The target is the RCK N-terminal domain of Ktr system potassium uptake protein A from Bacillus subtilis.

Target sequence: NKQFAVIGLGRFGGSICKELHRMGHEVLAVDINEEKVNAYASYATHAVIANATEENELLSLGIRNFEYVIVAIGANIQASTLTTLLLKELDIPNIWVKAQNYYHHKVLEKIGADRII

Starting antibody Fv, numbered sequentially along each chain: VH: EVQLVESGGGLVQPGRSLRLSCTASGFNFGWAYIDWVRQAPGKGLEWVAEIRGALFNYHTEYAESVKGRFTISRDDSKSIVYLQMNSLRTEDTALYYCTRANRMGRKIVFAPDGPVWGKGTTVTVSS VL: DIQMTQSPSSVSASVGDRVTITCRASQSISSNLNWYQQKPGKAPKLLIYKASSLQSGVPSRFSGSGSGTDFTLTISSLQPEDFASYFCQQFYSDPLTFGGGTKVEME

This is the structural model for those sequences.
């Protein structure tokens, strides 16, 4: 039983929430879009609307207490990259990020993502 | 089924102490913010205290009217929140509810079954 | 502490009426306000969260509006089950505070 935060509740992030939930893990589900948050509330311990590109919003989630944070922001590479950088600066131990393309993958490596999917 | 059940209410004399319990079932207790809210007979609602979950190091907050006299605590292994009420006064007479809040600080929290309230436990403080 | 002033304290109304209840905060609370309904002998029930969002399972005749200091709960066409007391609550800063309540009674 581990504690995960999943940021971005599109197809990939939503699937991860469901899988982690079925495995019995505690999940904080996060998206800026309320409709997506509502859709995944039953597959999360808590689901919250937040803009993960803003540091004060990440802090309001208690994000520093999470062992694993999964960045599953879809098409918005800028948001994914900034969120990953902020999580790294907040000393999150395990940052897993879905890469959208080759160059996005390279940037995430430079930032220090712990696992790039 | 998501439930909160309060217990420990009763009749006590002013200056005495009483401990209320709130037992949770059917949801992930460890992350939940749990509030105590009271309602004096014929009066409105008054927030009393809140305890955050493990993610926020069990931080507590109190209404000014109870600071220094009441202590909220929790035992996550038993899924219980306690409200220790010391130096009770007649104005503490109320029906005390525990509730799982729909929030973490200023952020709205969506969780299975939404916000949850117990049925309350009555505290009467009189000579 | 943030004071929540709720008005009116009571209103007499008939089925079908439009009922408007207001809450004023002593300082800006952005949109960090919830509305609750409470029937006699029952625990409060959340109706509106974050000033204007309708809680799941709550009929669409309930709506909330406002931001900053002035907030309104509206019941567009009062139903028999809506005779109850209504409370606002700010969650902008601790300590959390409720408005004094509004009792909606049958005329």

All structures and outcomes here are computed predictions, unconfirmed by experiment.

## Trial 1

Q: What consequence does light-chain Y49R have for binding?

A: Predicted binding becomes much weaker. This framework tyrosine hydrogen-bonds to target E34, while the arginine variant cannot be placed reliably. A flexible, charged side chain may be a poor substitute for the ring.

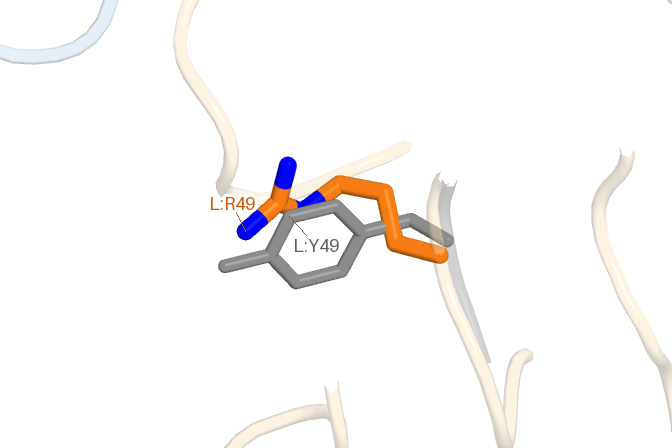
Light-chain Y49R, with the old binder overlaid on the new pose: old side chain gray, new orange, and no target residue (otherwise blue) near enough to draw. These views use one predicted model apiece and draw its polar contacts as dashes; the description keeps to bonds found in a majority of the models.

## Trial 2

Q: Do heavy-chain A32N and M104S favour binding or disfavour it?

A: They strongly disfavour it in the prediction. The CDR-H1 alanine grazes target H46, and the CDR-H3 methionine rests against target L61. With both made polar, no convincing complex forms, and either mutation could be responsible.

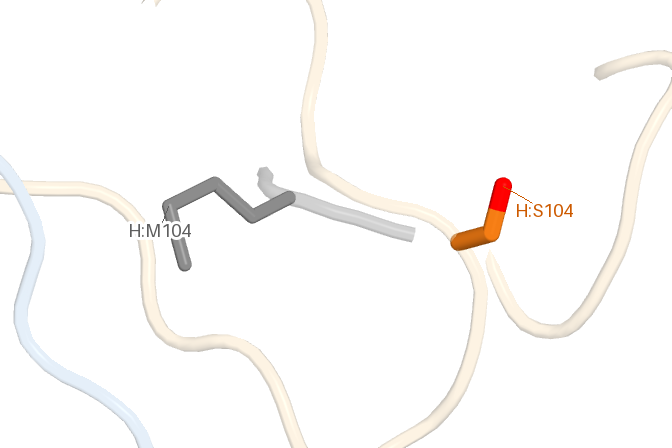
Heavy-chain M104S, with the old binder overlaid on the new pose and no target residue within drawing range.

## Trial 3

Q: Up, down, or flat: binding after heavy-chain N28K and K107L?

A: Down, as modelled. Originally, the CDR-H1 asparagine hydrogen-bonds to target E26 and the CDR-H3 lysine forms a salt bridge with target E57. The variant docks differently, its new lysine pairing with E57 and its leucine lying against target Q3, E26, L28, T45 and F66. The drop may reflect this rearrangement.

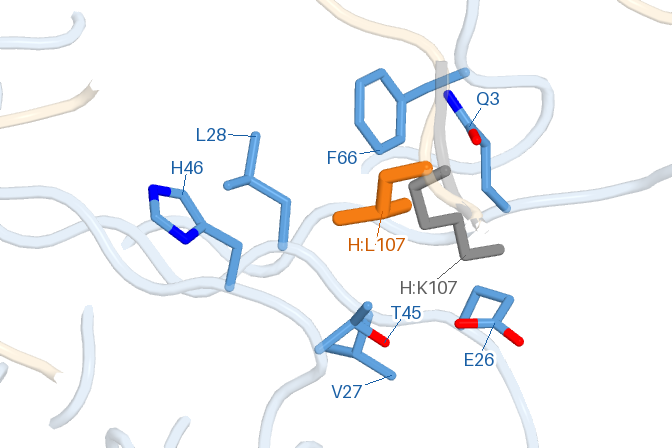
Heavy-chain K107L near target Q3, E26, L28, T45 and F66, with the old binder overlaid on the new pose.

## Trial 4

Q: Can I order heavy-chain W31H with F56L without worrying about losing binding?

A: No, binding is expected to drop sharply. The CDR-H1 tryptophan spans target Q3, E26, V27, L28, T45, H46 and F66 and hydrogen-bonds to E26. The CDR-H2 phenylalanine covers target S60, L61 and G62. Shrinking both leaves no dependable pose, plausibly through lost packing.

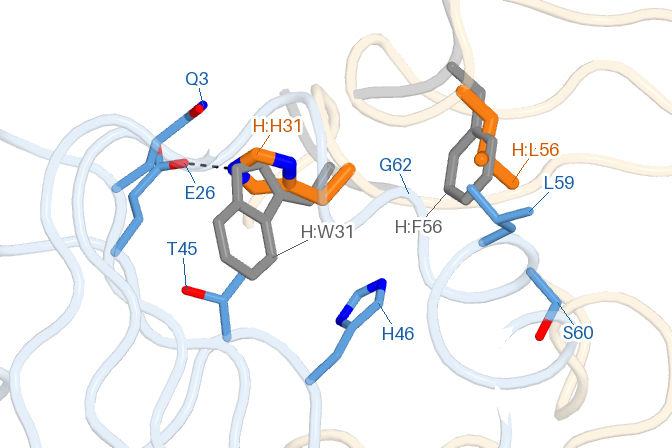
Heavy-chain W31H and F56L with target Q3, E26, H46, S60 and G62.

## Trial 5

Q: What do heavy-chain W31Q and F56Y do to binding?

A: Predicted binding becomes much weaker, and the docking is uncertain. Glutamine can hydrogen-bond but lacks tryptophan's broad face, while tyrosine adds a hydroxyl to the ring that sat against target L61. Their effects cannot be separated.

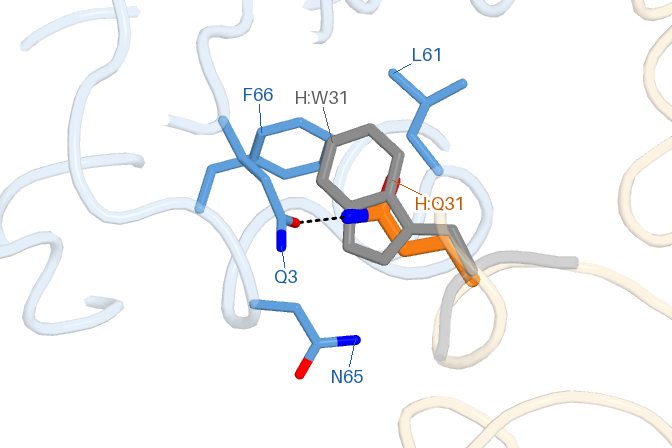
Heavy-chain W31Q near target Q3, L61, N65 and F66, with the old binder overlaid on the new pose.

## Trial 6

Q: Do heavy-chain W31H and L55T favour binding or disfavour it?

A: They are predicted to disfavour it heavily, and no trustworthy pose emerges. The CDR-H2 leucine makes a backbone hydrogen bond with target N65 and, like the tryptophan, touches target F66. Smaller, more polar residues probably cover that hydrophobic ring poorly.

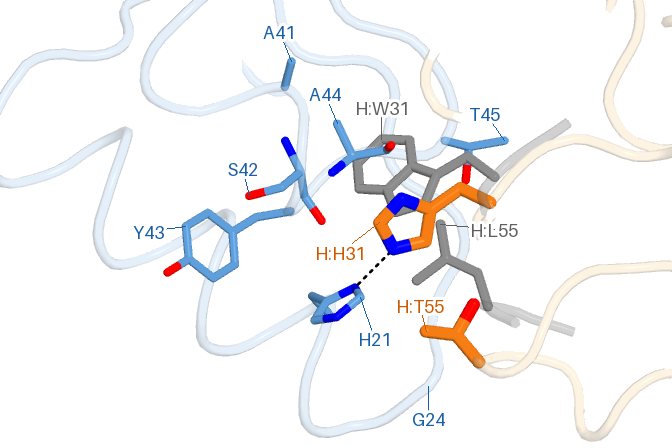
Heavy-chain W31H and L55T near target H21, G24, S42 and Y43, with the old binder overlaid on the new pose.

## Trial 7

Q: Up, down, or flat: binding after heavy-chain W31Y and M104Y?

A: Far down in the prediction, with no reliable placement. Tyrosine may fail to reproduce tryptophan's fit around target E26, or be too rigid to replace methionine against target L61.

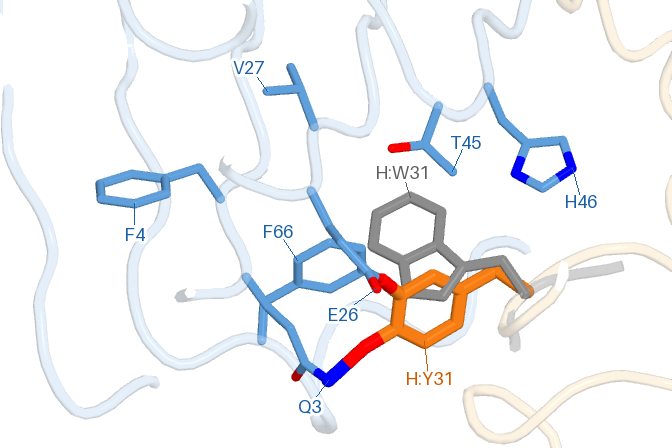
Heavy-chain W31Y with target Q3, E26, T45, H46 and F66.

## Trial 8

Q: Can I order heavy-chain A111L without risking binding?

A: Yes, binding is expected to improve, and this becomes the running best. The CDR-H3 alanine only brushes target T45 and H46, and leucine merely skims H46, so the contacts do not explain the gain.

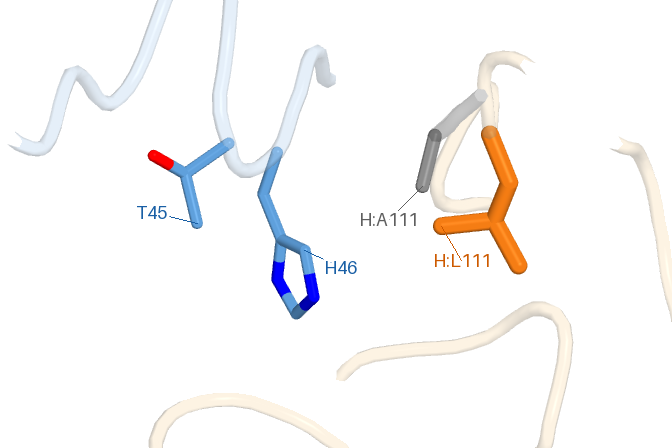
Heavy-chain A111L with target T45 and H46.

## Trial 9

Q: With heavy-chain L111 in place, what consequence do heavy-chain N28K and K107L have?

A: Predicted binding becomes slightly stronger, and both are carried forward. Heavy-chain K28 stays against target T45 but lacks the hydrogen bond to E26. Heavy-chain L107 trades the salt bridge for packing across target V48, A50, E57, S60 and L61, a partly hydrophobic patch that plausibly suits leucine.

Elsewhere, heavy-chain I108 gains a backbone hydrogen bond with target I49, and light-chain S53 bonds to target E34, though heavy-chain F110 and P112 lose some packing. The same pair fares worse in trial 3, so its effect depends on the surrounding sequence.

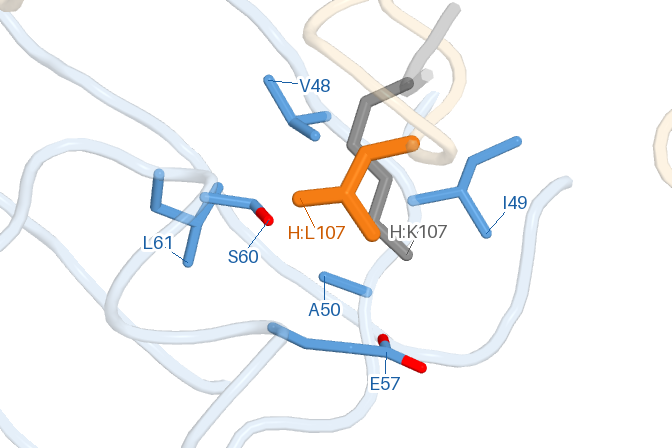
Heavy-chain K107L with target V48, A50, E57, S60 and L61.

## Trial 10

Q: Do heavy-chain F110V and L111Y favour binding or disfavour it?

A: They strongly favour it, as computed, and both join the running best. Valine keeps the backbone hydrogen bond to target A47 and the packing against V37 and N38, exchanging target A41 for I49. Tyrosine lies against target H46 and hydrogen-bonds to it, where leucine has no lasting contact. Heavy-chain P112 also settles against target A41 and S42. The loop seems to fit the target strand better, though neither mutation can take sole credit.

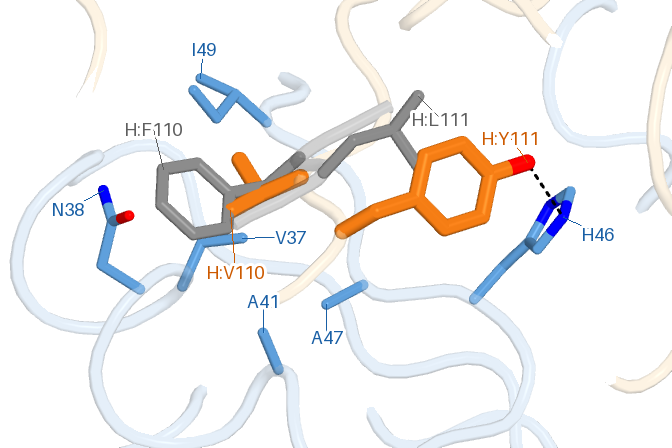
Heavy-chain F110V and L111Y with target V37, N38, H46, A47 and I49.

## Trial 11

Q: Up, down, or flat: binding after heavy-chain I108Y and Y111F?

A: About flat in the prediction, so the running best stands. The new tyrosine loses isoleucine's packing against target I49 but keeps the backbone bond. Phenylalanine still meets target H46 without a hydrogen bond, suggesting that the ring matters more than the hydroxyl.

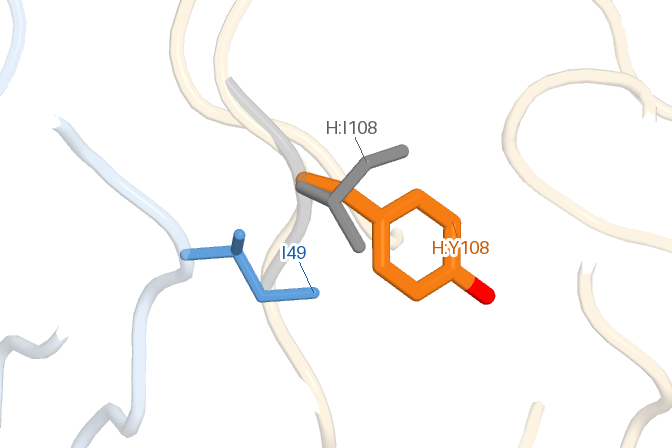
Heavy-chain I108Y with target I49.

## Trial 12

Q: Can I order heavy-chain A54S without worrying about losing binding?

A: Yes, binding is expected to hold steady, though the mutation is not kept. Neither residue at this CDR-H2 position touches the target consistently.

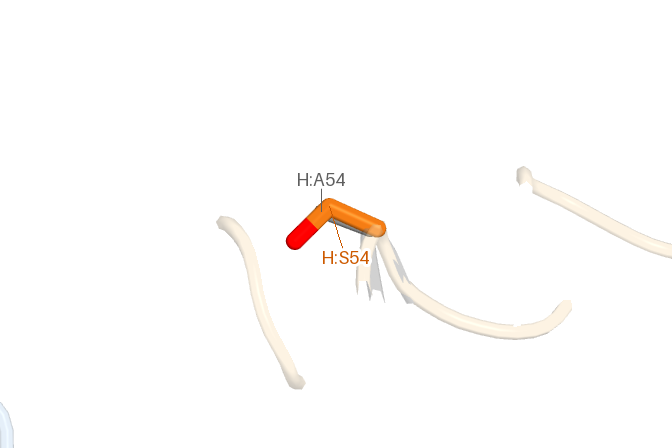
Heavy-chain A54S, with no target residue near enough to draw.

## Trial 13

Q: What do heavy-chain V109Y and Y111Q do to binding?

A: Predicted binding becomes much weaker. Heavy-chain position 109 still touches target H46, but glutamine loses both the packing and the hydrogen bond there. A new salt bridge from heavy-chain K28 to target E26 does not compensate. The missing ring is a likely cause, although added bulk at 109 may contribute.

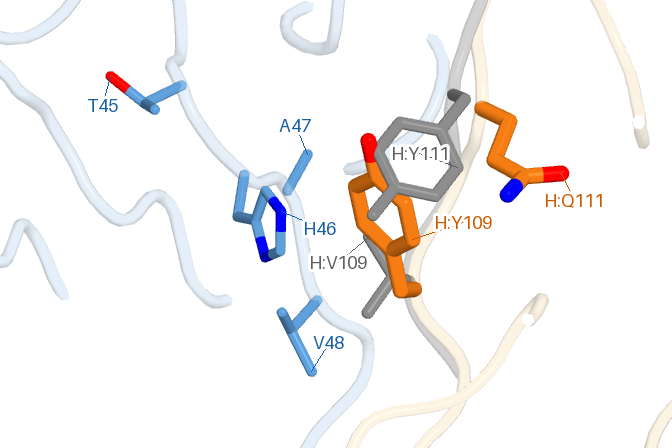
Heavy-chain V109Y and Y111Q with target T45, H46, A47 and V48.

## Trial 14

Q: Do heavy-chain P112S and light-chain Y49F favour binding or disfavour it?

A: Neither, the prediction suggests, so they are left behind. Serine meets target A41 and S42 as proline does. The light-chain tyrosine only grazes the target in the running best, and phenylalanine rests against target E34, so the hydroxyl appears dispensable.

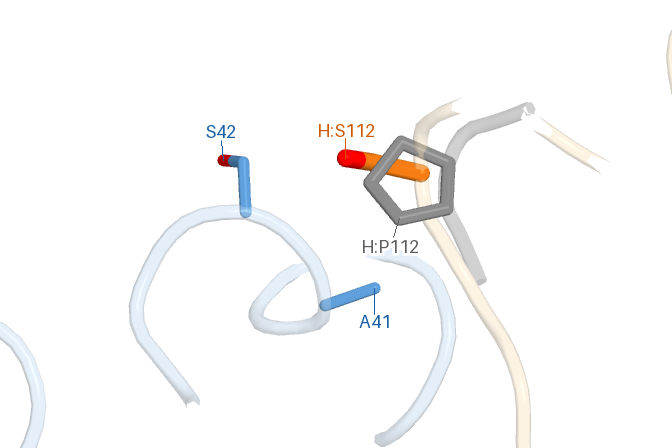
Heavy-chain P112S with target A41 and S42.

## Trial 15

Q: Up, down, or flat: binding after heavy-chain I108Y alone?

A: Roughly flat, as modelled, leaving the running best unchanged. The backbone bond to target I49 survives, and light-chain K50 takes up packing there. This position probably contributes mainly through its backbone.

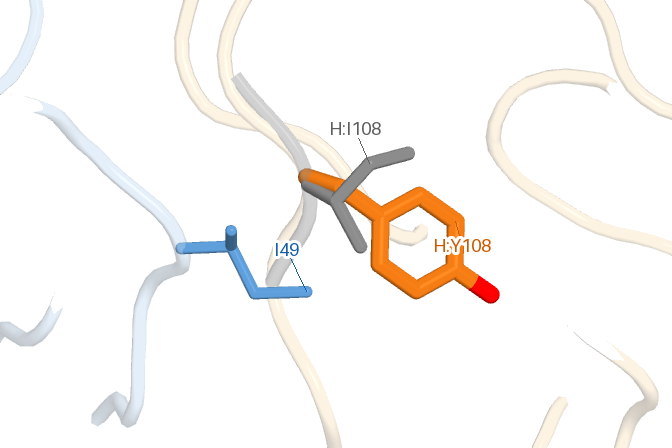
Heavy-chain I108Y beside target I49.

## Trial 16

Q: Can I order heavy-chain W31F with F56L without risking binding?

A: No, binding is predicted to drop. Phenylalanine keeps much of tryptophan's footprint but loses target V27, L28 and the hydrogen bond to E26. Leucine reaches target G62 but no longer S60 or L61. Either loss could explain the decline.

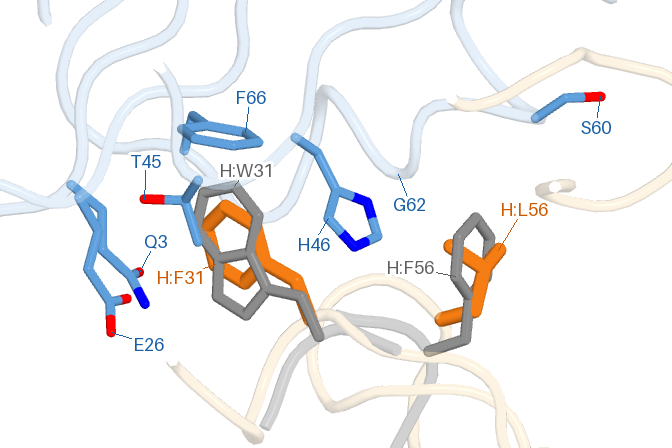
Heavy-chain W31F and F56L with target Q3, E26, H46, S60, G62 and F66.

## What the target wants

The overall best design comes from trial 10 and is predicted to bind far better than the start. It carries heavy-chain N28K, K107L, F110V and A111Y.

Final sequence: VH: EVQLVESGGGLVQPGRSLRLSCTASGFKFGWAYIDWVRQAPGKGLEWVAEIRGALFNYHTEYAESVKGRFTISRDDSKSIVYLQMNSLRTEDTALYYCTRANRMGRLIVVYPDGPVWGKGTTVTVSS VL: DIQMTQSPSSVSASVGDRVTITCRASQSISSNLNWYQQKPGKAPKLLIYKASSLQSGVPSRFSGSGSGTDFTLTISSLQPEDFASYFCQQFYSDPLTFGGGTKVEME

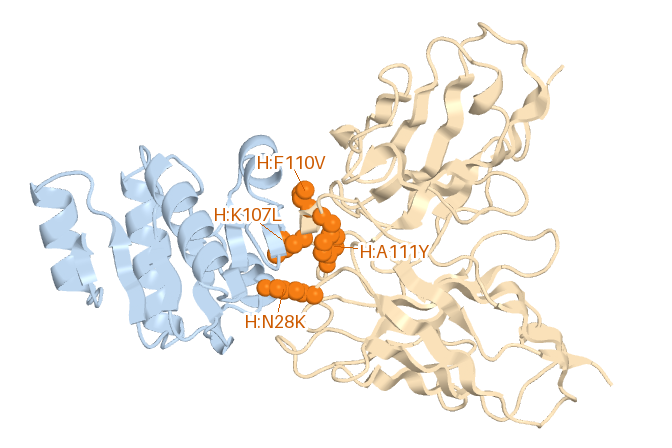
The whole final complex, with the target pale blue, the binder pale orange and side chains that differ from the start as orange spheres.

The predictions favour a CDR-H3 that pairs with the target's strand, through backbone bonds from heavy-chain positions 108 and 110 to target I49 and A47. Around this pairing, they favour heavy-chain L107 against target V48 and L61, and a compact heavy-chain V110 together with an aromatic ring at 111 against target H46. The leucine's benefit is slight, depends on context and is seen only alongside heavy-chain K28.

They also favour keeping large hydrophobic side chains in the other heavy-chain loops: W31 across target E26, L28 and F66, L55 against target F66, and F56 over target S60 to G62. Heavy-chain positions 54, 108 and 112 tolerate the substitutions tried.

The predictions argue against arginine in place of an aromatic ring at light-chain position 49. They also discourage replacing heavy-chain W31 or M104, or removing the ring at heavy-chain position 111, although these warnings all rest on paired mutations.